# Fitting a nanobody to GDP-mannose mannosyl hydrolase

How can a binder cover hydrophobic side chains while satisfying the charges right beside them? That is the problem posed by this site on GDP-mannose mannosyl hydrolase from Nitrososphaerota, where a loop, a helix and neighbouring strands mix leucines and valines with arginines and glutamates.

The target sequence: MFEERRAVAAASALVEREGAVLLVKRGRMPARGKWSLPGGAVRWEEPIRNAVVREVLEETGVLIEVGQVLDVVDVFYREGGQLLYHYVVVCFAGKYLRGDLKPGSDAEDARWVQTNDLRNYDITPTAWKVITRVLGIKQ

The starting nanobody (VHH): EVQLVESGGGLVQAGGSLRLFCAASGFLYRYDLLAWLRQAPGKRREWVALIIGPDLKQYADSVKDRFTISRDNAKNTVSLQMNSLKPEDTAIYFCARLTATSPFLWGQGTQVTVSS

The predicted pose of the binder on its target:
Amino acid sequence: MFEERRAVAAASALVEREGAVLLVKRGRMPARGKWSLPGGAVRWEEPIRNAVVREVLEETGVLIEVGQVLDVVDVFYREGGQLLYHYVVVCFAGKYLRGDLKPGSDAEDARWVQTNDLRNYDITPTAWKVITRVLGIKQ
Amino acid sequence: EVQLVESGGGLVQAGGSLRLFCAASGFLYRYDLLAWLRQAPGKRREWVALIIGPDLKQYADSVKDRFTISRDNAKNTVSLQMNSLKPEDTAIYFCARLTATSPFLWGQGTQVTVSS
Repeated sequence: MFEERRAVAAASALVEREGAVLLVKRGRMPARGKWSLPGGAVRWEEPIRNAVVREVLEETGVLIEVGQVLDVVDVFYREGGQLLYHYVVVCFAGKYLRGDLKPGSDAEDARWVQTNDLRNYDITPTAWKVITRVLGIKQ
Repeated sequence: EVQLVESGGGLVQAGGSLRLFCAASGFLYRYDLLAWLRQAPGKRREWVALIIGPDLKQYADSVKDRFTISRDNAKNTVSLQMNSLKPEDTAIYFCARLTATSPFLWGQGTQVTVSS
């Protein structure tokens, strides 16, 4: 009997502080070693806005207040031609409230990256599109 | 609609312990962020401890290893166990809730005074 695969709901946040964007370096597949917006999967019975606060806090130590929806993106990950993951990610604006960076959970590293330095980081394509559109960075 | 009521404050000698309680009068989602903040005279309100869900906890460096935040979902309460209290811990302590679906909410506070 085939079990029907379903996309996984997720949330991420674009968090700005003092001209910098909060990025996390993924410590696990998919896209291990690449930088992206902090976020992760929504848990059963978890409102999506609560999920993004939890994930940002777990991954970075930063507490945010959730703002408007900035984008909804699909993240596809394939290996050997087979689709292994499909995430539907709601990207939120996140207002910094408090916290020093303490990378944790699935994140290998977390950094405040100045907007002029963003292109020095190997950022996932979907995160890059959201960041550049929202911040008005031409490329 | 939802109210947060702090209790358990009082006067305690340095080195002593105190347990604060925060009761919510309405429904709390399992993943609501619950927190304790404090404000000493003449100081800004500062974060002390927070808890999301069953096991995500974070503490201010100044209280780490001395304070423990806990949540009792059956009683709809959050507590703060404060050990090895110092005069610097003297403050009004506030329970707070932050949820993505509601504005930031906190109670009226409970006074903790630590005497030398």

Nothing here has been assayed; all structures and effects on binding are a model's predictions. Numbering is sequential along each chain, with no antibody scheme applied.

At the start, the binder's CDR1 rests Y31 against target loop residues R43 and E46 and hydrogen-bonds to N50 in the target helix. CDR2 lies along that helix around L57, framework W47 covers target strand residues L63 and R98, and CDR3 meets target R49 through A100. A script chooses the substitutions, and each design is compared with the current lead, the best design so far.

## 1. Q58->D + S102->G

The thing to know about Q58->D + S102->G is that it strengthens the predicted interaction, so both are kept. In CDR2, a hydrogen bond to target R98 becomes a salt bridge, while CDR3 position 102 has no steady contact before or after. Elsewhere, binder L50 gains target L63, and binder D32 loses its bond to target N50. Charge pairing is a plausible cause, but neither substitution is tested alone.

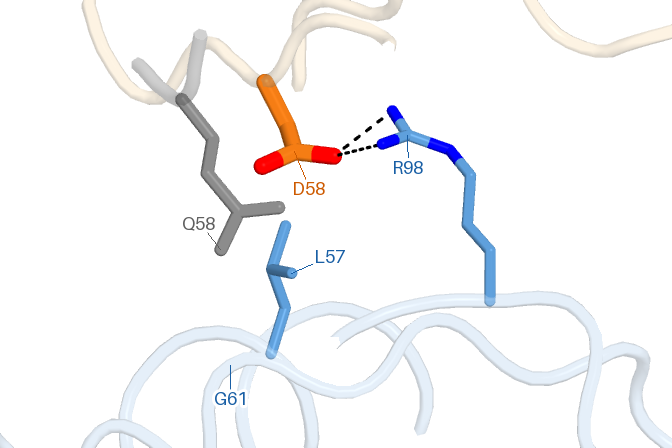
Q58->D near target L57, G61 and R98, with the old side chain gray, the new one orange and target residues blue. Only one of the repeated predictions is pictured each time, with dashes for its possible hydrogen bonds; the discussion ignores those that don't recur across predictions.

## 2. D58->S + L98->Y

For this binder, D58->S + L98->Y is predicted to hinder binding, and the current lead stands. Serine cannot form the salt bridge to target R98, and tyrosine adds bulk where CDR3's L98 lies against target N50. Either could matter, but the model cannot place this variant reliably.

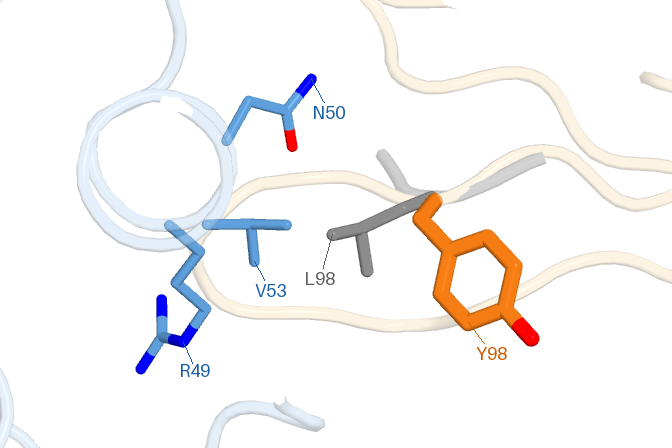
L98->Y, overlaid on the earlier design's pose, with target R49, N50 and V53.

## 3. L50->D + L98->A

Once L50->D + L98->A is in the sequence, affinity is expected to be much lower, so the pair is dropped. No dependable pose emerges. CDR2's L50 normally touches target L63, a poor partner for a carboxylate, and alanine removes most of the side chain that meets target N50. Both may cost packing.

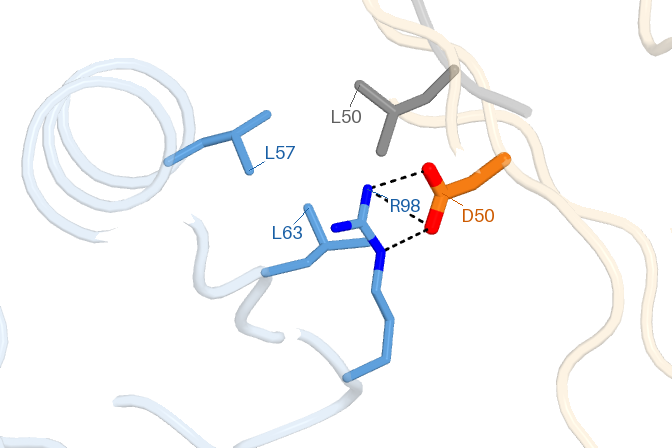
L50->D with target L57, L63 and R98.

## 4. P103->K

The consequence of P103->K is stronger predicted binding, and it joins the current lead. Neither residue makes steady target contact from this CDR3 position. Binder L98 gains target V53, while binder L56 loses target R54 and L57. Removing proline's backbone constraint may let the loop settle differently, though no direct contact explains the gain.

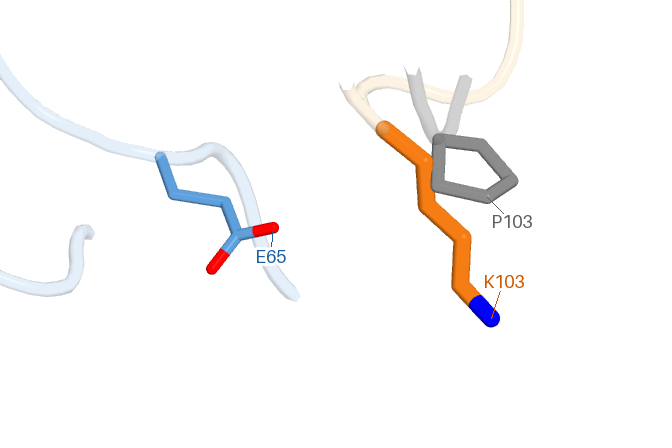
P103->K with target E65.

## 5. I52->Y + T101->S

Variant I52->Y + T101->S behaves as an improved binder in the model and becomes the current lead. In CDR2, isoleucine only leans on target R54. Tyrosine keeps that contact, adds packing on target N50, and hydrogen-bonds to target E46 and the N50 backbone.

In CDR3, S101 merely grazes the target, but G102 gains a backbone-to-backbone hydrogen bond with target V66, and F104 gains packing and a backbone hydrogen bond with target E65. Either loop could supply the improvement.

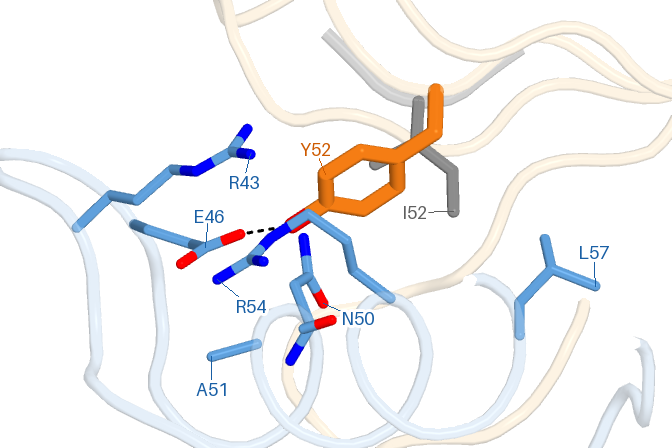
I52->Y with target R43, E46, N50, A51, R54 and L57.

## 6. Y52->R + L98->K

What matters about Y52->R + L98->K is that it greatly weakens the modelled interaction, so it is discarded. The pose is uncertain, leaving only inference: one new positive charge would sit near target R54, and the other replaces a leucine that lies against hydrophobic target V53.

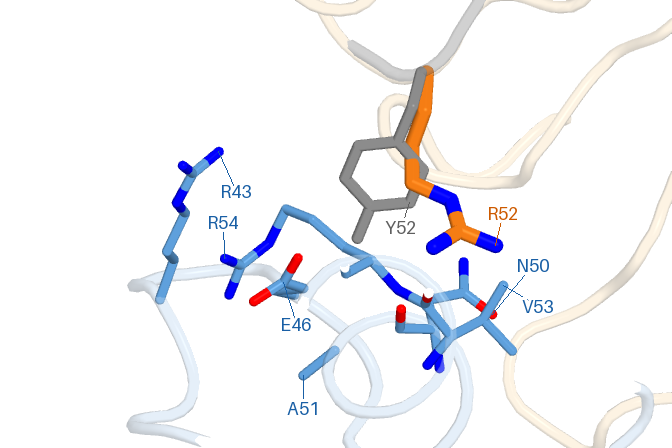
Y52->R, overlaid on the earlier design's pose, with target R43, E46, N50, A51, V53 and R54.

## 7. A100->D

For this binder, A100->D helps predicted binding and is carried forward. This CDR3 alanine only brushes target R49 and N50, and aspartate only brushes R49. Attraction to the arginine is conceivable, but no salt bridge appears, and the contacts leave the gain unexplained.

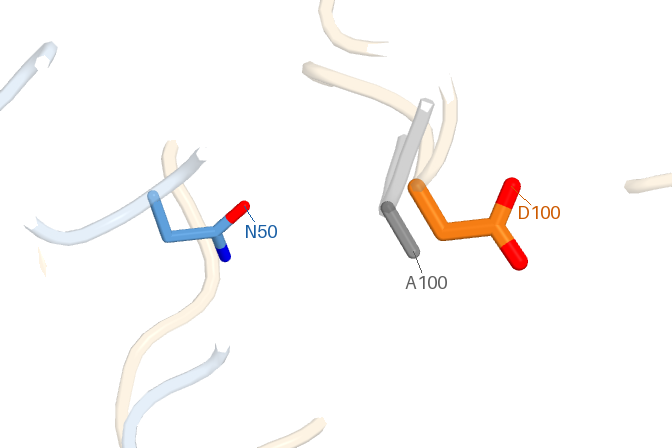
A100->D with target N50.

## 8. Y29->F

With Y29->F in the sequence, computed affinity is about unchanged, and the current lead keeps tyrosine. Phenylalanine settles against target P47, where the CDR1 tyrosine has no steady contact at this stage. An extra contact need not bring an advantage.

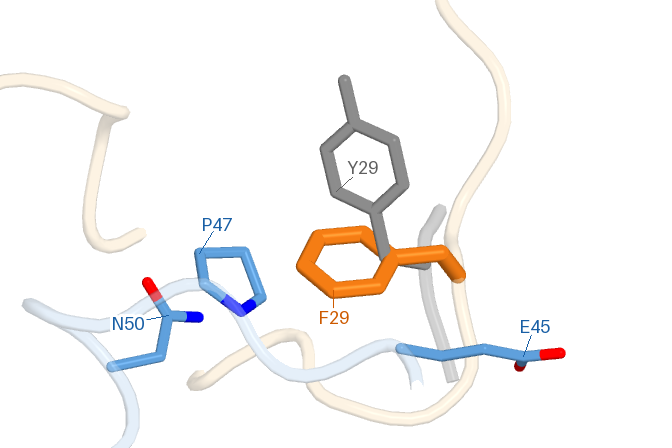
Y29->F with target E45, P47 and N50.

## 9. Y31->W + F104->M

The predicted consequence of Y31->W + F104->M is much weaker binding, and neither is kept. In CDR1, tryptophan preserves most of tyrosine's contacts, trading target E45 for P47. In CDR3, methionine retains the backbone bond to target E65 but loses phenylalanine's packing across target L63, E65 and L97. Binder L50 also loses target L63. Uncovering these strands looks costly, although tryptophan may share the blame.

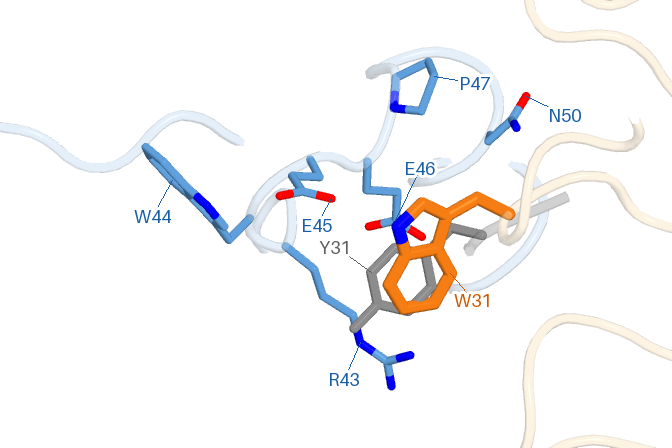
Y31->W with target R43, W44, E45, E46, P47 and N50.

## 10. G102->F

Variant G102->F is modelled as a severely compromised binder and is set aside. Phenylalanine reaches target R49, but the backbone hydrogen bond with target V66 disappears, as does binder K103's contact with target E65. Having no side chain, glycine probably lets CDR3 approach the target strand more closely than a bulky residue can.

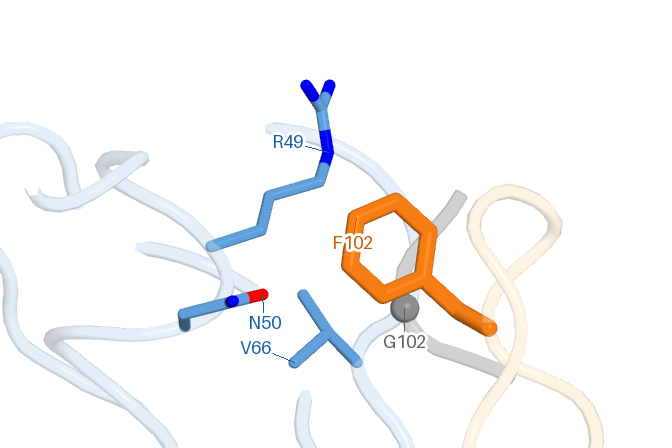
G102->F with target R49, N50 and V66.

## 11. Y52->L

The point about Y52->L is that it weakens the predicted interaction, so tyrosine stays. Leucine touches target R54 and L57, but its side chain cannot hydrogen-bond to target E46 or N50. Binder Y31 also loses its backbone bond to N50. Hydrophobic contact alone seems a poorer match for this polar stretch.

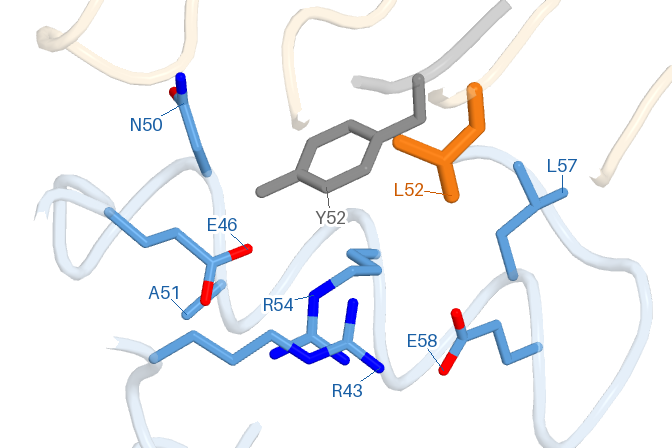
Y52->L with target R43, E46, N50, A51, R54, L57 and E58.

## 12. Y52->R

For this binder, Y52->R alone sharply hinders computed binding and is rejected. Arginine forms a salt bridge with target E46, but it also lies close to the positive charges of target R43 and R54 and gives up tyrosine's contacts with target N50. Repulsion and lost fit probably outweigh the new pair, so judge a salt bridge together with its neighbours.

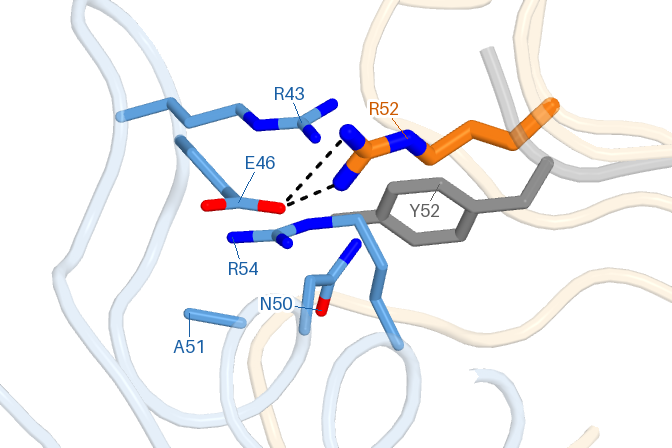
Y52->R with target R43, E46, N50, A51 and R54.

## 13. Y31->H

Once Y31->H is in place, expected affinity is roughly the same, and the current lead is retained. Histidine keeps the packing on target R43, E45 and E46 and the backbone bond to target N50. It adds a hydrogen bond to the target W44 backbone, while binder Y52 loses its bond to the N50 backbone, perhaps an even trade.

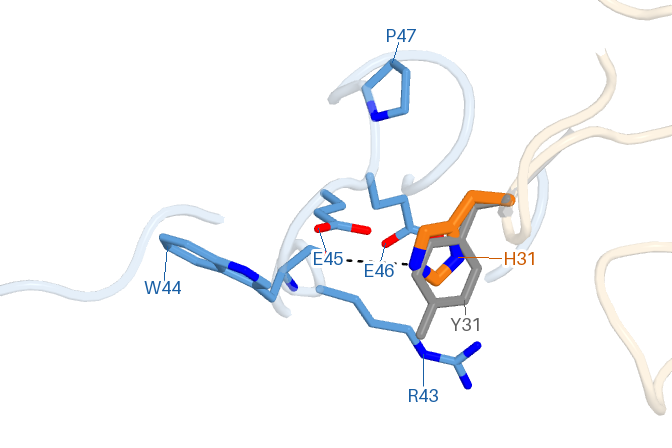
Y31->H with target R43, W44, E45, E46 and P47.

## 14. L34->F

The consequence of L34->F is stronger modelled binding, and it enters the current lead. Neither residue steadily touches the target from this CDR1 position, so contacts do not explain the result. The larger side chain might support the binding loops from within, but that is conjecture.

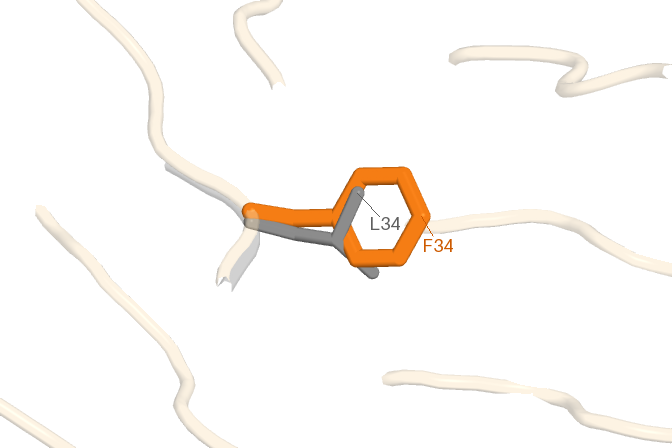
L34->F, with no target residue near enough to draw.

## 15. Y52->H

Variant Y52->H behaves as a poorer binder in the prediction and is not adopted. Histidine retains the hydrogen bond to target E46 and the contact with target R54, but loses both interactions with target N50. Binder F104 also slips off target L63. The smaller ring may be unable to span all of tyrosine's partners.

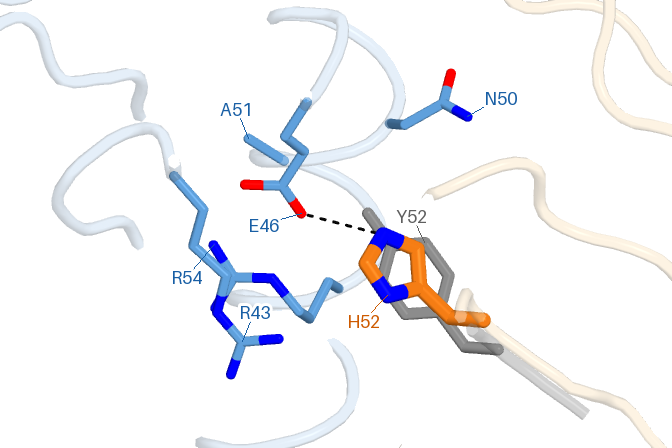
Y52->H with target R43, E46, N50, A51 and R54.

## 16. Y31->W + L33->E

The thing to know about Y31->W + L33->E is that it greatly weakens the computed interaction, so both CDR1 substitutions are dropped. Position 31 gains a hydrogen bond to the target W44 backbone but loses its backbone bond to target N50. Glutamate, like leucine, only skims target V53 and L63, yet brings a charge beside these hydrophobic residues. Either change could be responsible.

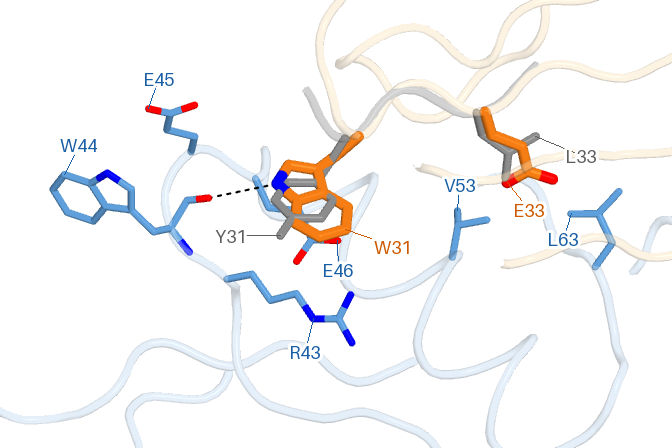
Y31->W + L33->E with target R43, W44, E45, E46, V53 and L63.

## 17. Y31->M + Y52->A

For this binder, Y31->M + Y52->A is predicted to hinder binding severely, and the current lead stands. Methionine still lies against target R43 and E46, but the backbone bond to target N50 passes to binder L33. Alanine keeps only the contact with target R54. Losing tyrosine's hydrogen bonds at position 52 likely contributes, though the two effects cannot be separated.

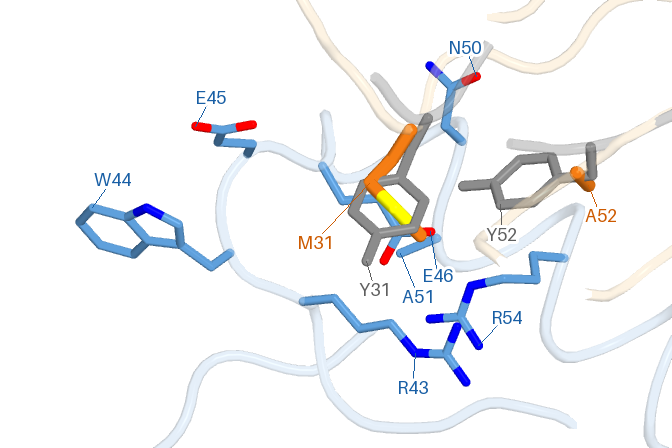
Y31->M + Y52->A with target R43, W44, E45, E46, N50, A51 and R54.

## What this target wants from a binder

The best overall is design 14, carrying L34->F + I52->Y + Q58->D + A100->D + T101->S + S102->G + P103->K. It is predicted to bind far better than the start, with a confidently modelled interface.

Its sequence: EVQLVESGGGLVQAGGSLRLFCAASGFLYRYDLFAWLRQAPGKRREWVALIYGPDLKDYADSVKDRFTISRDNAKNTVSLQMNSLKPEDTAIYFCARLTDSGKFLWGQGTQVTVSS

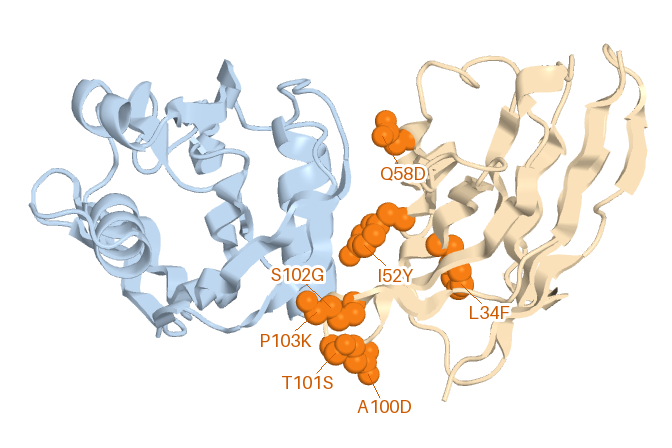
The whole final complex, with the target pale blue, the binder pale orange and side chains that differ from the start as orange spheres.

Along the target's loop and helix, the predictions favor rings that can also hydrogen-bond. Binder Y52 joins target E46, N50 and R54, and outperforms leucine, histidine and arginine in single substitutions. Binder position 31 accepts tyrosine or histidine, while tryptophan and methionine appear only in unfavorable pairs.

Over target V53, L57, L63 and L97, the favored design places hydrophobic side chains: binder W47, L50, L56, L98 and F104. Beside them, binder D58 pairs with target R98, and G102 bonds to the backbone of target V66. The predictions also favor binder F34, D100 and K103, for reasons the contacts do not settle.

They argue against a positive charge at binder position 52 and bulk at 102. More tentatively, because the evidence comes from paired substitutions, they discourage charges at binder positions 33, 50 and 98, and removal of the acid at 58 or the ring at 104.